Reworking an Antibody Interface on a DUF4911 Domain Protein

The target in this example was a DUF4911 domain-containing protein from Spirochaetales, and the binder was an antibody Fv made of a heavy-chain (HC) and a light-chain (LC) variable domain. The effects described here, structures and outcomes alike, were computed with a structure prediction model, not measured, and real binding may differ.

Target sequence: METYSLRTLNGTNDFITLLRETDEGFVIRIVRDKDGYNEIINEFMSKELFETCVRTGYLTKVEAKPLVATA

Starting design, heavy and light variable domains: VH: QVQLLESGGKLVKPGGSLRLSCAASGFTFSKYEMIWIRQAPGKGLEWISYITGRRGKTIYADSLMGRFTISRDNAKNSLYLQMNSLRTEDTAVYYCARESPGYDDYGQLALTIDHWGQGTLVTVSS VL: DIVMTQSPLSLPVTPGEPASISCRSSQSLFDDDGNAFVEWYLQKPGQSPQLLIYLISKRASGVPDRFSGSGSGTDFTLKISRVEAEDAGVYYCMQSEEFPYTFGGGTKVEIK

A model of the two together, with the target as the first chain:
């Protein structure tokens, strides 16, 4: 699954994870930082909107790798 | 009224091939992702494959990749599963299923397998 | 692949009594908020499976309120507050968070 960071005006980071691609675009999971907790939303995002947001830098891919346990 | 009807299940010998069909009615077939799921006699459910509506993108269970091919014909409202190089462990009831979007009371999106056909039995035996 | 492990395998229940079925995933399906794609299906004897619960805890249309789901992370539970005769069958949990979709091994609920 791919995760993207979303630019915010208040210096917090929101994240969008692409769960799967459908004909409608992507099923996404949005994690928004809300004053002491996360708001989580599952939604559709059109492919056109997603591509535009990546092209303009509004969404930036985050390379998330599994943590490797260290002894 | 949503209906899914599988057909084509029969006795085949190991190494043989078989094509299953699923006739869909009561909904706009091309708008829905479709799934094959199987159940060996007396055993649990196993997801096999998935195909998107119009673009026809496919995903397969790893253990079955290369032997089975999912396809659809949206003009005929039909879903297919081509099974090649059949083995005795492929003996199962095969279900055609529809994946549908739904929303909870708070507007959260879910994709669920909301309709299943009655199944068609494939028996692989010498 | 995410392995879904159900317990118990068989659950004999007296009508009117509660039942509880456990499902554990081999990895955390989601963080703290419980919005993971976890479903429960019932396969009554001689029938195809039918959807009971989606998004961990939401009842599908037409499902009686005696069915409830809960859980987060790796631990998910289906409860039936008062079992009725028509509840007999095999219950499966499933994750559809990522491909391949995977089912639990099933829990056979029998009415005594």
């Amino acid at each position: 699954m791919e995760t993207y960071s979303l630019r915010t005006l208040n210096g917090t980071n929101d994240f969008i994870t692409l769960l799967r691609e459908t004909d409608e675009g992507f099923v996404i999971r949005i994690v928004r930082d809300k004053d002491g907790y996360n708001e989580i939303i599952n939604e559709f995002m059109s492919k056109e909107l997603f591509e535009t947001c990546v092209r303009t830098g509004y969404l930036t891919k985050v390379e998330a790798k599994p943590l490797v346990a260290t002894a | 009224q949503v209906q899914l009807l599988e057909s084509g299940g029969k006795l085949v010998k190991p190494g043989g091939s078989l094509r299953l069909s699923c006739a869909a009615s009561g909904f706009t077939f091309s708008k829905y992702e479709m799934i094959w799921i199987r159940q060996a006699p007396g055993k649990g459910l196993e997801w096999i494959s998935y195909i998107t509506g119009r673009r026809g993108k496919t995903i397969y269970a790893d253990s079955l990749m290369g032997r089975f091919t999912i396809s659809r014909d949206n003009a005929k409202n039909s879903l297919y599963l081509q099974m090649n190089s059949l083995r005795t462990e492929d003996t199962a009831v095969y279900y055609c299923a529809r994946e549908s979007p739904g929303y909870d009371d708070y507007g959260q999106l879910a994709l669920t397998i909301d309709h299943w056909g009655q199944g068609t039995l494939v028996t692989v035996s010498s | 692949d995410i392995v879904m492990t159900q317990s118990p395998l068989s659950l004999p229940v007296t009508p009117g009594e509660p039942a509880s079925i456990s499902c554990r995933s081999s990895q955390s399906l989601f963080d703290d908020d419980g919005n993971a794609f976890v479903e429960w299906y019932l396969q009554k004897p001689g029938q195809s499976p039918q959807l009971l619960i989606y998004l961990i805890s939401k009842r599908a249309s037409g499902v009686p309120d005696r069915f409830s789901g809960s859980g987060s992370g790796t631990d998910f539970t289906l409860k039936i507050s008062r079992v009725e005769a028509e509840d007999a069958g095999v219950y499966y949990c499933m994750q559809s968070e990522e491909f391949p979709y995977t089912f639990g091994g099933g829990t056979k609920v029998e009415i005594k």

Residues are numbered sequentially along each chain, not by an antibody numbering scheme. In the modelled complex, the antibody sat on target strands running through L19 to E21, V27 to V31 and I40 to F44, and on the nearby loop at D23 and E24. The surface was mixed: an apolar patch around V27, I40 and F44, basic R20 and R29, and acidic E21, D23 and E24.

The third heavy-chain loop covered the middle. HC L109 packed against target V27, N42, E43 and F44 and paired backbone to backbone with N42, while the side chain of HC Q108 hydrogen-bonded to the backbone of I40 and N42. In the second heavy-chain loop, the backbones of HC G53, R54 and R55 hydrogen-bonded to D23, and HC R55 and K57 formed salt bridges with E21. HC E99 paired with R20. On the light chain, F30, N35 and F37 lined the first loop, and E97 formed a salt bridge with R29. This design served as the current lead at the outset.

When HC Y50->F and LC E97->G were introduced into the current lead, predicted binding declined, and the lead was kept. HC Y50 had made only marginal contact with target R20, whereas LC E97 had paired with R29. Neither new residue was placed with confidence. A likely reason is that glycine, having no charged side chain, could not replace the salt bridge.

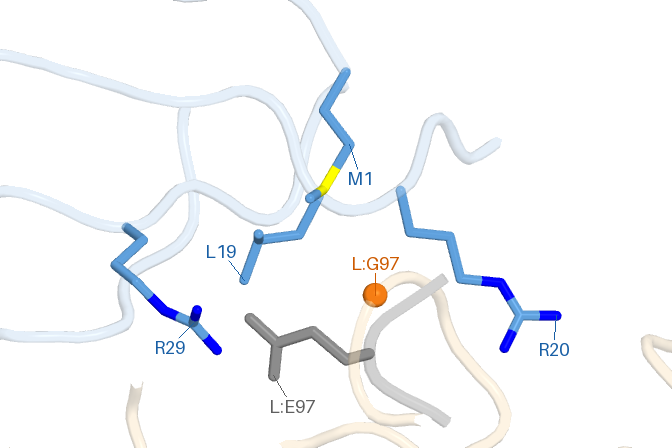
LC E97->G, with the old side chain in gray, the new residue in orange and target residues M1, L19, R20 and R29 in blue. These views use one predicted model apiece and draw its polar contacts as dashes; only those that persist from model to model count as bonds in the text.

Against the target, the variant with HC Q108->T, HC L109->K and HC L111->Y was predicted to perform worse than the current lead, which stayed in place. The lead's Q108 bonded to the backbone of target I40 and N42, L109 packed around V27 and F44, and L111 rested on R20. None of the three replacements settled into a reliable position. The lysine probably suited the apolar patch poorly because it is charged.

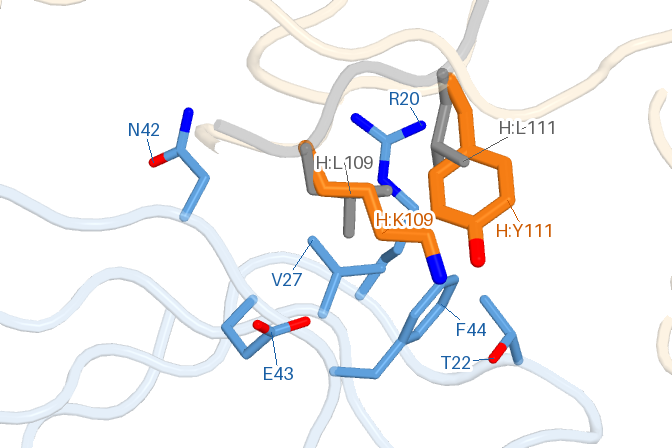
HC L109->K and HC L111->Y, laid onto the earlier design's pose, near target R20, T22, V27, N42, E43 and F44.

The variant carrying HC G53->N, HC L109->S and HC L111->Q was expected to show weaker binding than the current lead, so it was set aside. HC G53 had offered a backbone hydrogen bond to target D23, and the two leucines had supplied packing, L109 on V27 and its neighbors and L111 on R20. The model gave no dependable placement for any of the new residues. Replacing two apolar side chains with polar ones may have cost much of that packing.

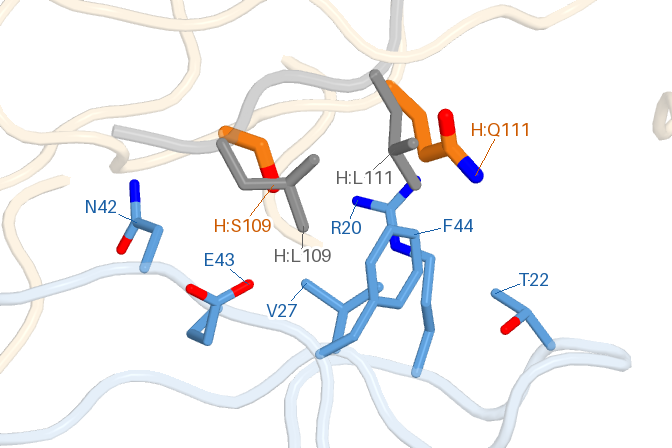
HC L109->S and HC L111->Q, laid onto the earlier design's pose, with target R20, T22, V27, N42, E43 and F44.

The next variant combined HC L109->A with LC F30->I. Its predicted affinity for the target worsened, and the current lead was unchanged. HC L109 had filled the space beside target V27, N42, E43 and F44, and LC F30 had packed on R29 and I40. Both replacements were modelled too uncertainly to assign contacts. Both were also smaller than the residues they replaced, so lost contact area is a plausible cause, though the two effects cannot be separated.

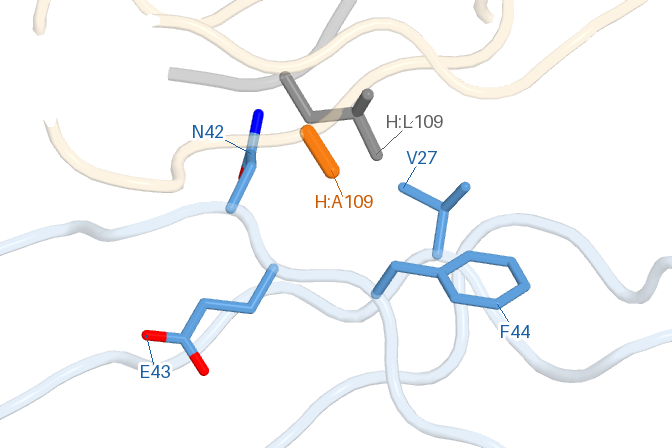
HC L109->A, beside target V27, N42, E43 and F44.

The combination of HC Q108->K, LC D31->S and LC F37->Y was, by prediction, a loss for binding, and it was not carried forward. HC Q108 had bonded to the backbone of target I40 and N42, and LC F37 had packed on L19, V27 and N42; LC D31 had no steady contact to lose. The new residues had no trustworthy placement. At position 37, the hydroxyl that tyrosine adds to the ring may have been unwelcome in a largely apolar setting.

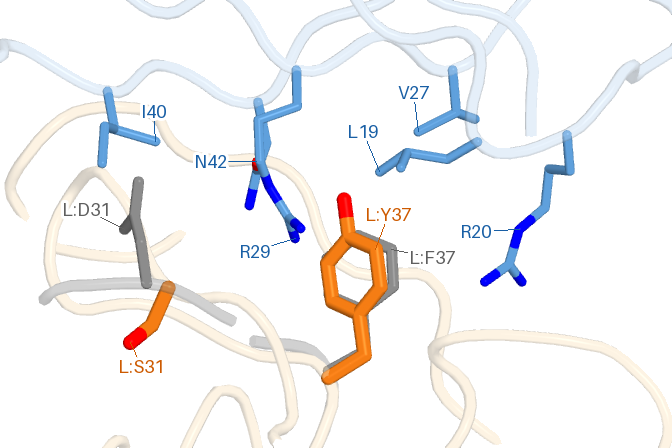
LC F37->Y and LC D31->S, laid onto the earlier design's pose, with target L19, R20, V27, R29, I40 and N42.

For the variant with HC Q108->N and HC L109->Y, the predicted affinity showed a gain, and both mutations were carried into a new current lead. HC N108 kept a side-chain hydrogen bond to the backbone of target N42 but no longer reached that of I40. HC Y109 still packed on V27, E43 and F44 and kept its backbone pairing with N42, though it gave up packing on N42 itself. Elsewhere, HC R55 now packed on K47 and HC L111 on V27. The tyrosine ring, larger than leucine yet still largely apolar, may have suited the patch, but the pair was tested together.

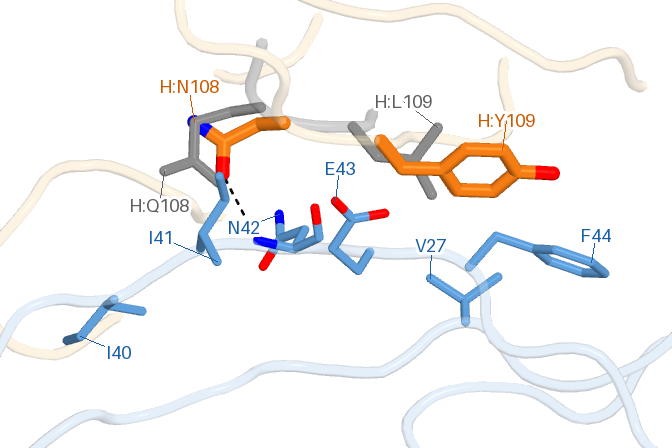
HC L109->Y and HC Q108->N, with target V27, I40, I41, N42, E43 and F44.

When HC R54->Y and HC Y109->V were introduced into this lead, predicted binding declined, and neither was retained. The backbone of HC R54 had hydrogen-bonded to target D23, while HC Y109 had packed on V27, E43 and F44. Both new side chains were left without a clear position. Valine is apolar but much smaller than tyrosine, so it probably filled less of the space at 109.

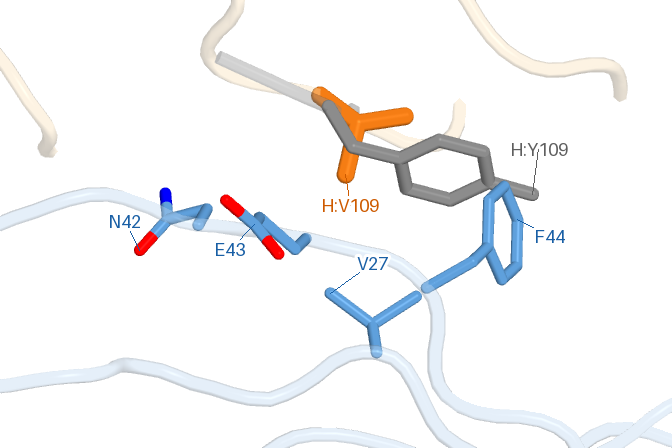
HC Y109->V, with target V27, N42, E43 and F44.

Against the target, the variant with HC Y50->V, HC G53->R and LC D33->Q was predicted to perform far worse than the current lead, which remained. HC Y50 had only grazed target R20 and E21, and LC D33 had only grazed I40, but the backbone of HC G53 had bonded to D23. No replacement was confidently placed. Arginine could in principle attract the acidic D23 and E24; its bulk, where glycine had none, may have outweighed that.

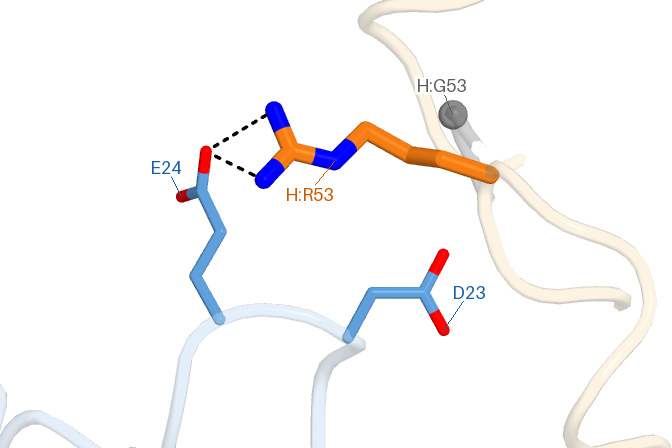
HC G53->R, with target D23 and E24.

The variant with HC Y109->W and LC D32->T was expected to show far weaker binding than the current lead, and it was dropped. HC Y109 had packed on target V27, E43 and F44, whereas LC D32 had lain only at the edge of N38 and I40. Neither new residue was positioned convincingly. Tryptophan is aromatic too, but bulkier than tyrosine, and may have been too large for the space.

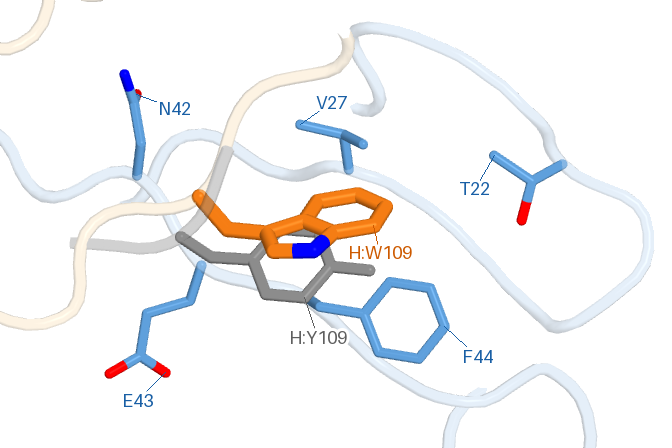
HC Y109->W, with target T22, V27, N42, E43 and F44.

Next came HC R55->D, HC Y109->G and LC F37->L. Predicted affinity for the target worsened by a large margin, and the current lead stood. HC R55 had bonded through its backbone to target D23 and packed on D23 and K47, HC Y109 had covered V27, E43 and F44, and LC F37 had packed on L19, V27 and N42. All three replacements lacked a settled pose. The loss of two aromatic rings from the apolar region could account for much of the damage, but the share of each mutation is unknown.

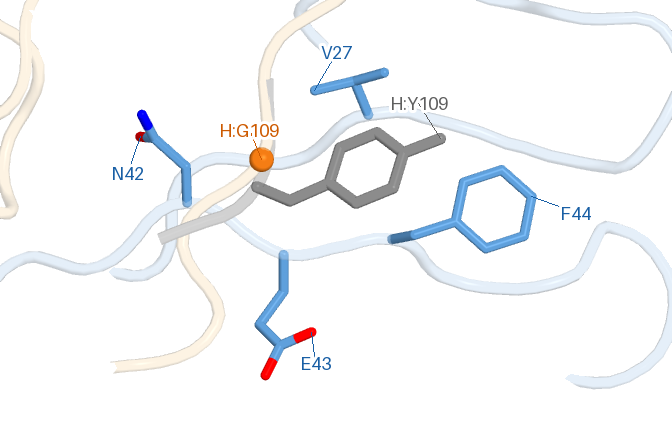
HC Y109->G, laid onto the earlier design's pose, with target V27, N42, E43 and F44.

The set HC R55->P, LC L29->I and LC N35->D was, by prediction, a heavy loss for binding, and the current lead was kept. LC L29 had no steady target contact. HC R55 had held D23 through its backbone, and LC N35 had used its backbone to reach R29 and N42 while packing on I40. The new residues could not be located reliably. Proline, which lacks a backbone N-H and is rigid, may have disturbed the loop at 55.

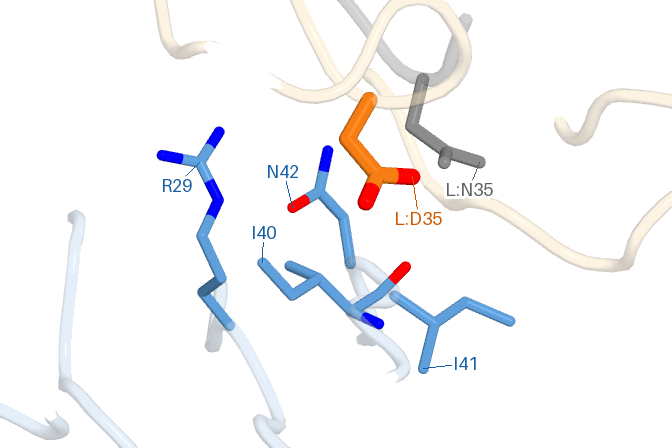
LC N35->D, with target R29, I40, I41 and N42.

For the variant with HC G53->I and LC E97->T, the predicted affinity showed a large loss, and neither mutation was kept. HC G53 had contributed its backbone bond to target D23, and LC E97 its salt bridge with R29. Both replacements were poorly defined in the model. Threonine is uncharged, so it probably could not restore the pairing with R29.

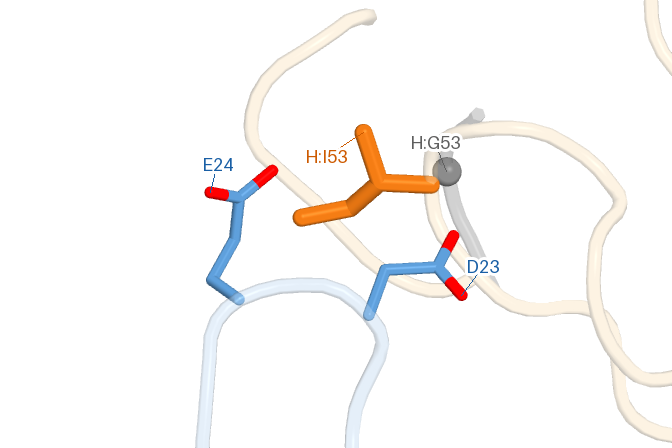
HC G53->I, with target D23 and E24.

When LC D32->M and LC F37->H were introduced into the current lead, predicted binding declined, and the lead did not change. LC D32 had made slight contact with target N38 and I40, while LC F37 had packed on L19, V27 and N42. Neither substitute found a firm position. Histidine is aromatic but more polar than phenylalanine, which may have made it a poorer match for this site.

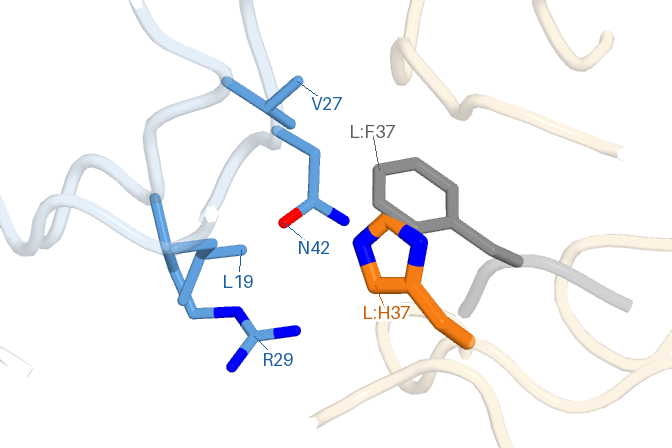
LC F37->H, with target L19, V27, R29 and N42.

Against the target, the variant with HC G53->Y and HC R54->A was predicted to perform worse than the current lead, so both mutations were discarded. Both original residues had bonded to target D23 through their backbones. The model was unsure where either new residue belonged. Tyrosine's bulk at 53 may have disturbed the close approach there, though the change at 54 could have contributed as well.

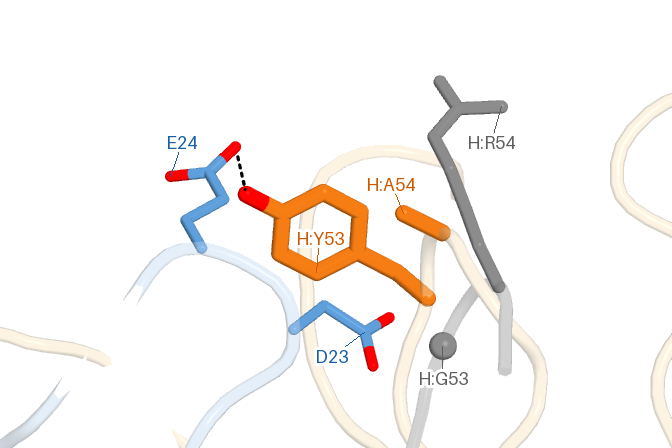
HC R54->A and HC G53->Y, with target D23 and E24.

The variant with HC Y106->L, HC L111->Y and LC L55->I was expected to show weaker binding than the current lead, which was retained. HC L111 had packed on target V27; HC Y106 and LC L55 had touched I41 and N42, respectively, only lightly. None of the replacements adopted a clear pose. With so little contact at two of the three positions, the contacts do not say which change mattered.

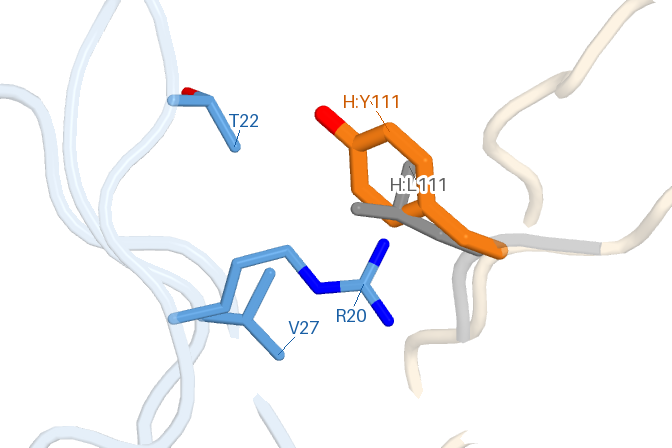
HC L111->Y, with target R20, T22 and V27.

The next variant paired HC R55->E with HC P101->R. Predicted affinity for the target improved by a large margin, and both mutations entered a new current lead. HC R55 had sat close to target K47, which carries the same charge; HC E55 formed a salt bridge with K47 and kept its backbone bond to D23, although it now lay near that residue's like charge. HC P101 had no steady contact in the previous lead, whereas HC R101 packed on T22 and formed a salt bridge with E24. HC Y103 gained a hydrogen bond to E43, and HC L111 lost its packing on V27. The two new pairs of opposite charges probably help explain the gain, though their shares are unknown.

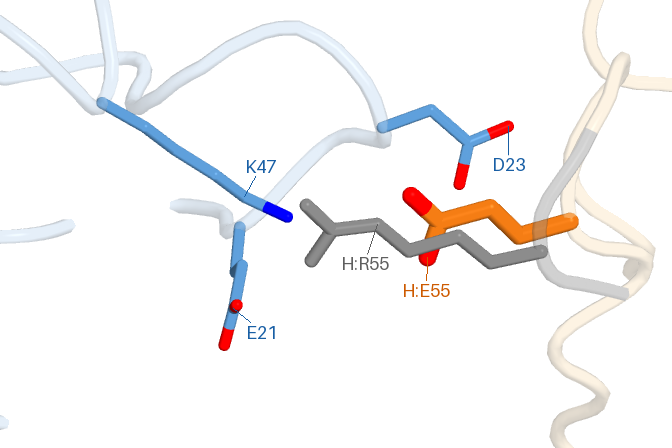
HC R55->E, with target E21, D23 and K47.

The combination of HC A110->Y, LC G34->S and LC N35->G was, by prediction, a gain for binding, and all three mutations were carried forward. HC 110 and LC 34 had no steady target contact before or after. LC N35 had bonded to R29, N42 and I40 and packed on I40; LC G35 kept only a backbone hydrogen bond to N42. HC Y103 also lost a bond to the backbone of F44. Contacts were lost rather than gained, so they do not explain the improvement.

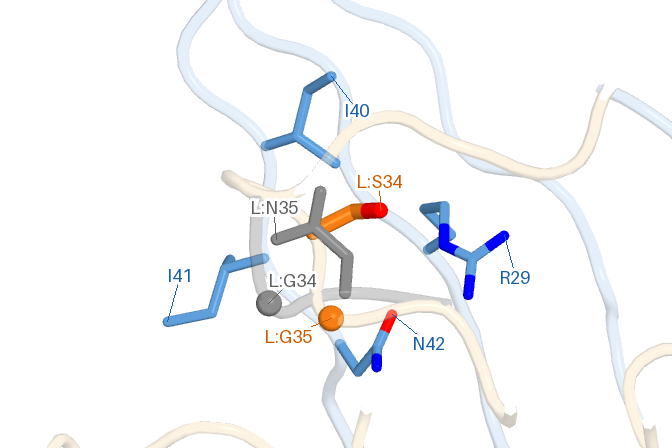
LC N35->G and LC G34->S, with target R29, I40, I41 and N42.

That last variant was the best design of the run, predicted to bind far better than the starting design, with moderate confidence in its modelled interface.

Final design, heavy and light variable domains: VH: QVQLLESGGKLVKPGGSLRLSCAASGFTFSKYEMIWIRQAPGKGLEWISYITGREGKTIYADSLMGRFTISRDNAKNSLYLQMNSLRTEDTAVYYCARESRGYDDYGNYYLTIDHWGQGTLVTVSS VL: DIVMTQSPLSLPVTPGEPASISCRSSQSLFDDDSGAFVEWYLQKPGQSPQLLIYLISKRASGVPDRFSGSGSGTDFTLKISRVEAEDAGVYYCMQSEEFPYTFGGGTKVEIK

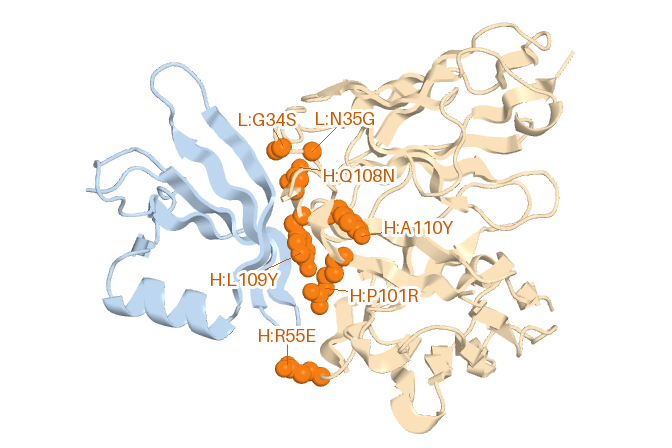
The whole final complex, with the target in pale blue, the binder in pale orange and the side chains that differ from the start as orange spheres.

What the predictions favor for this target can be read position by position, with one caution: every variant combined at least two mutations, so no single change was proved decisive. At the center, HC 109 favored a large, mostly apolar side chain against target V27 and F44. Tyrosine came with a gain; alanine, serine, glycine, valine, lysine and tryptophan all appeared in losing variants, which argues against small or charged residues and perhaps against the bulkiest ring. Beside it, HC 108 favored asparagine, whose side chain reached the backbone of N42, while threonine and lysine appeared only in losing combinations.

Around the acidic loop, HC 53 appeared to favor glycine: asparagine, arginine, isoleucine and tyrosine all accompanied losses. HC R54 also seemed best left alone, since tyrosine and alanine there both came with declines. At HC 55, glutamate facing K47 came with a large gain, but aspartate and proline came with large losses, so negative charge alone may not be enough. Arginine at HC 101, facing E24, arrived in the same successful variant as the glutamate.

On the light chain, E97 seemed worth keeping opposite R29, since glycine and threonine both accompanied losses. Position 37 appeared to favor phenylalanine, as tyrosine, leucine and histidine all came in losing variants. Position 35 accepted glycine in a winning combination, whereas aspartate was part of a losing one. In short, the predictions favor a large, mostly apolar center, charges matched to their opposites at the edges, and little bulk where HC G53 meets D23.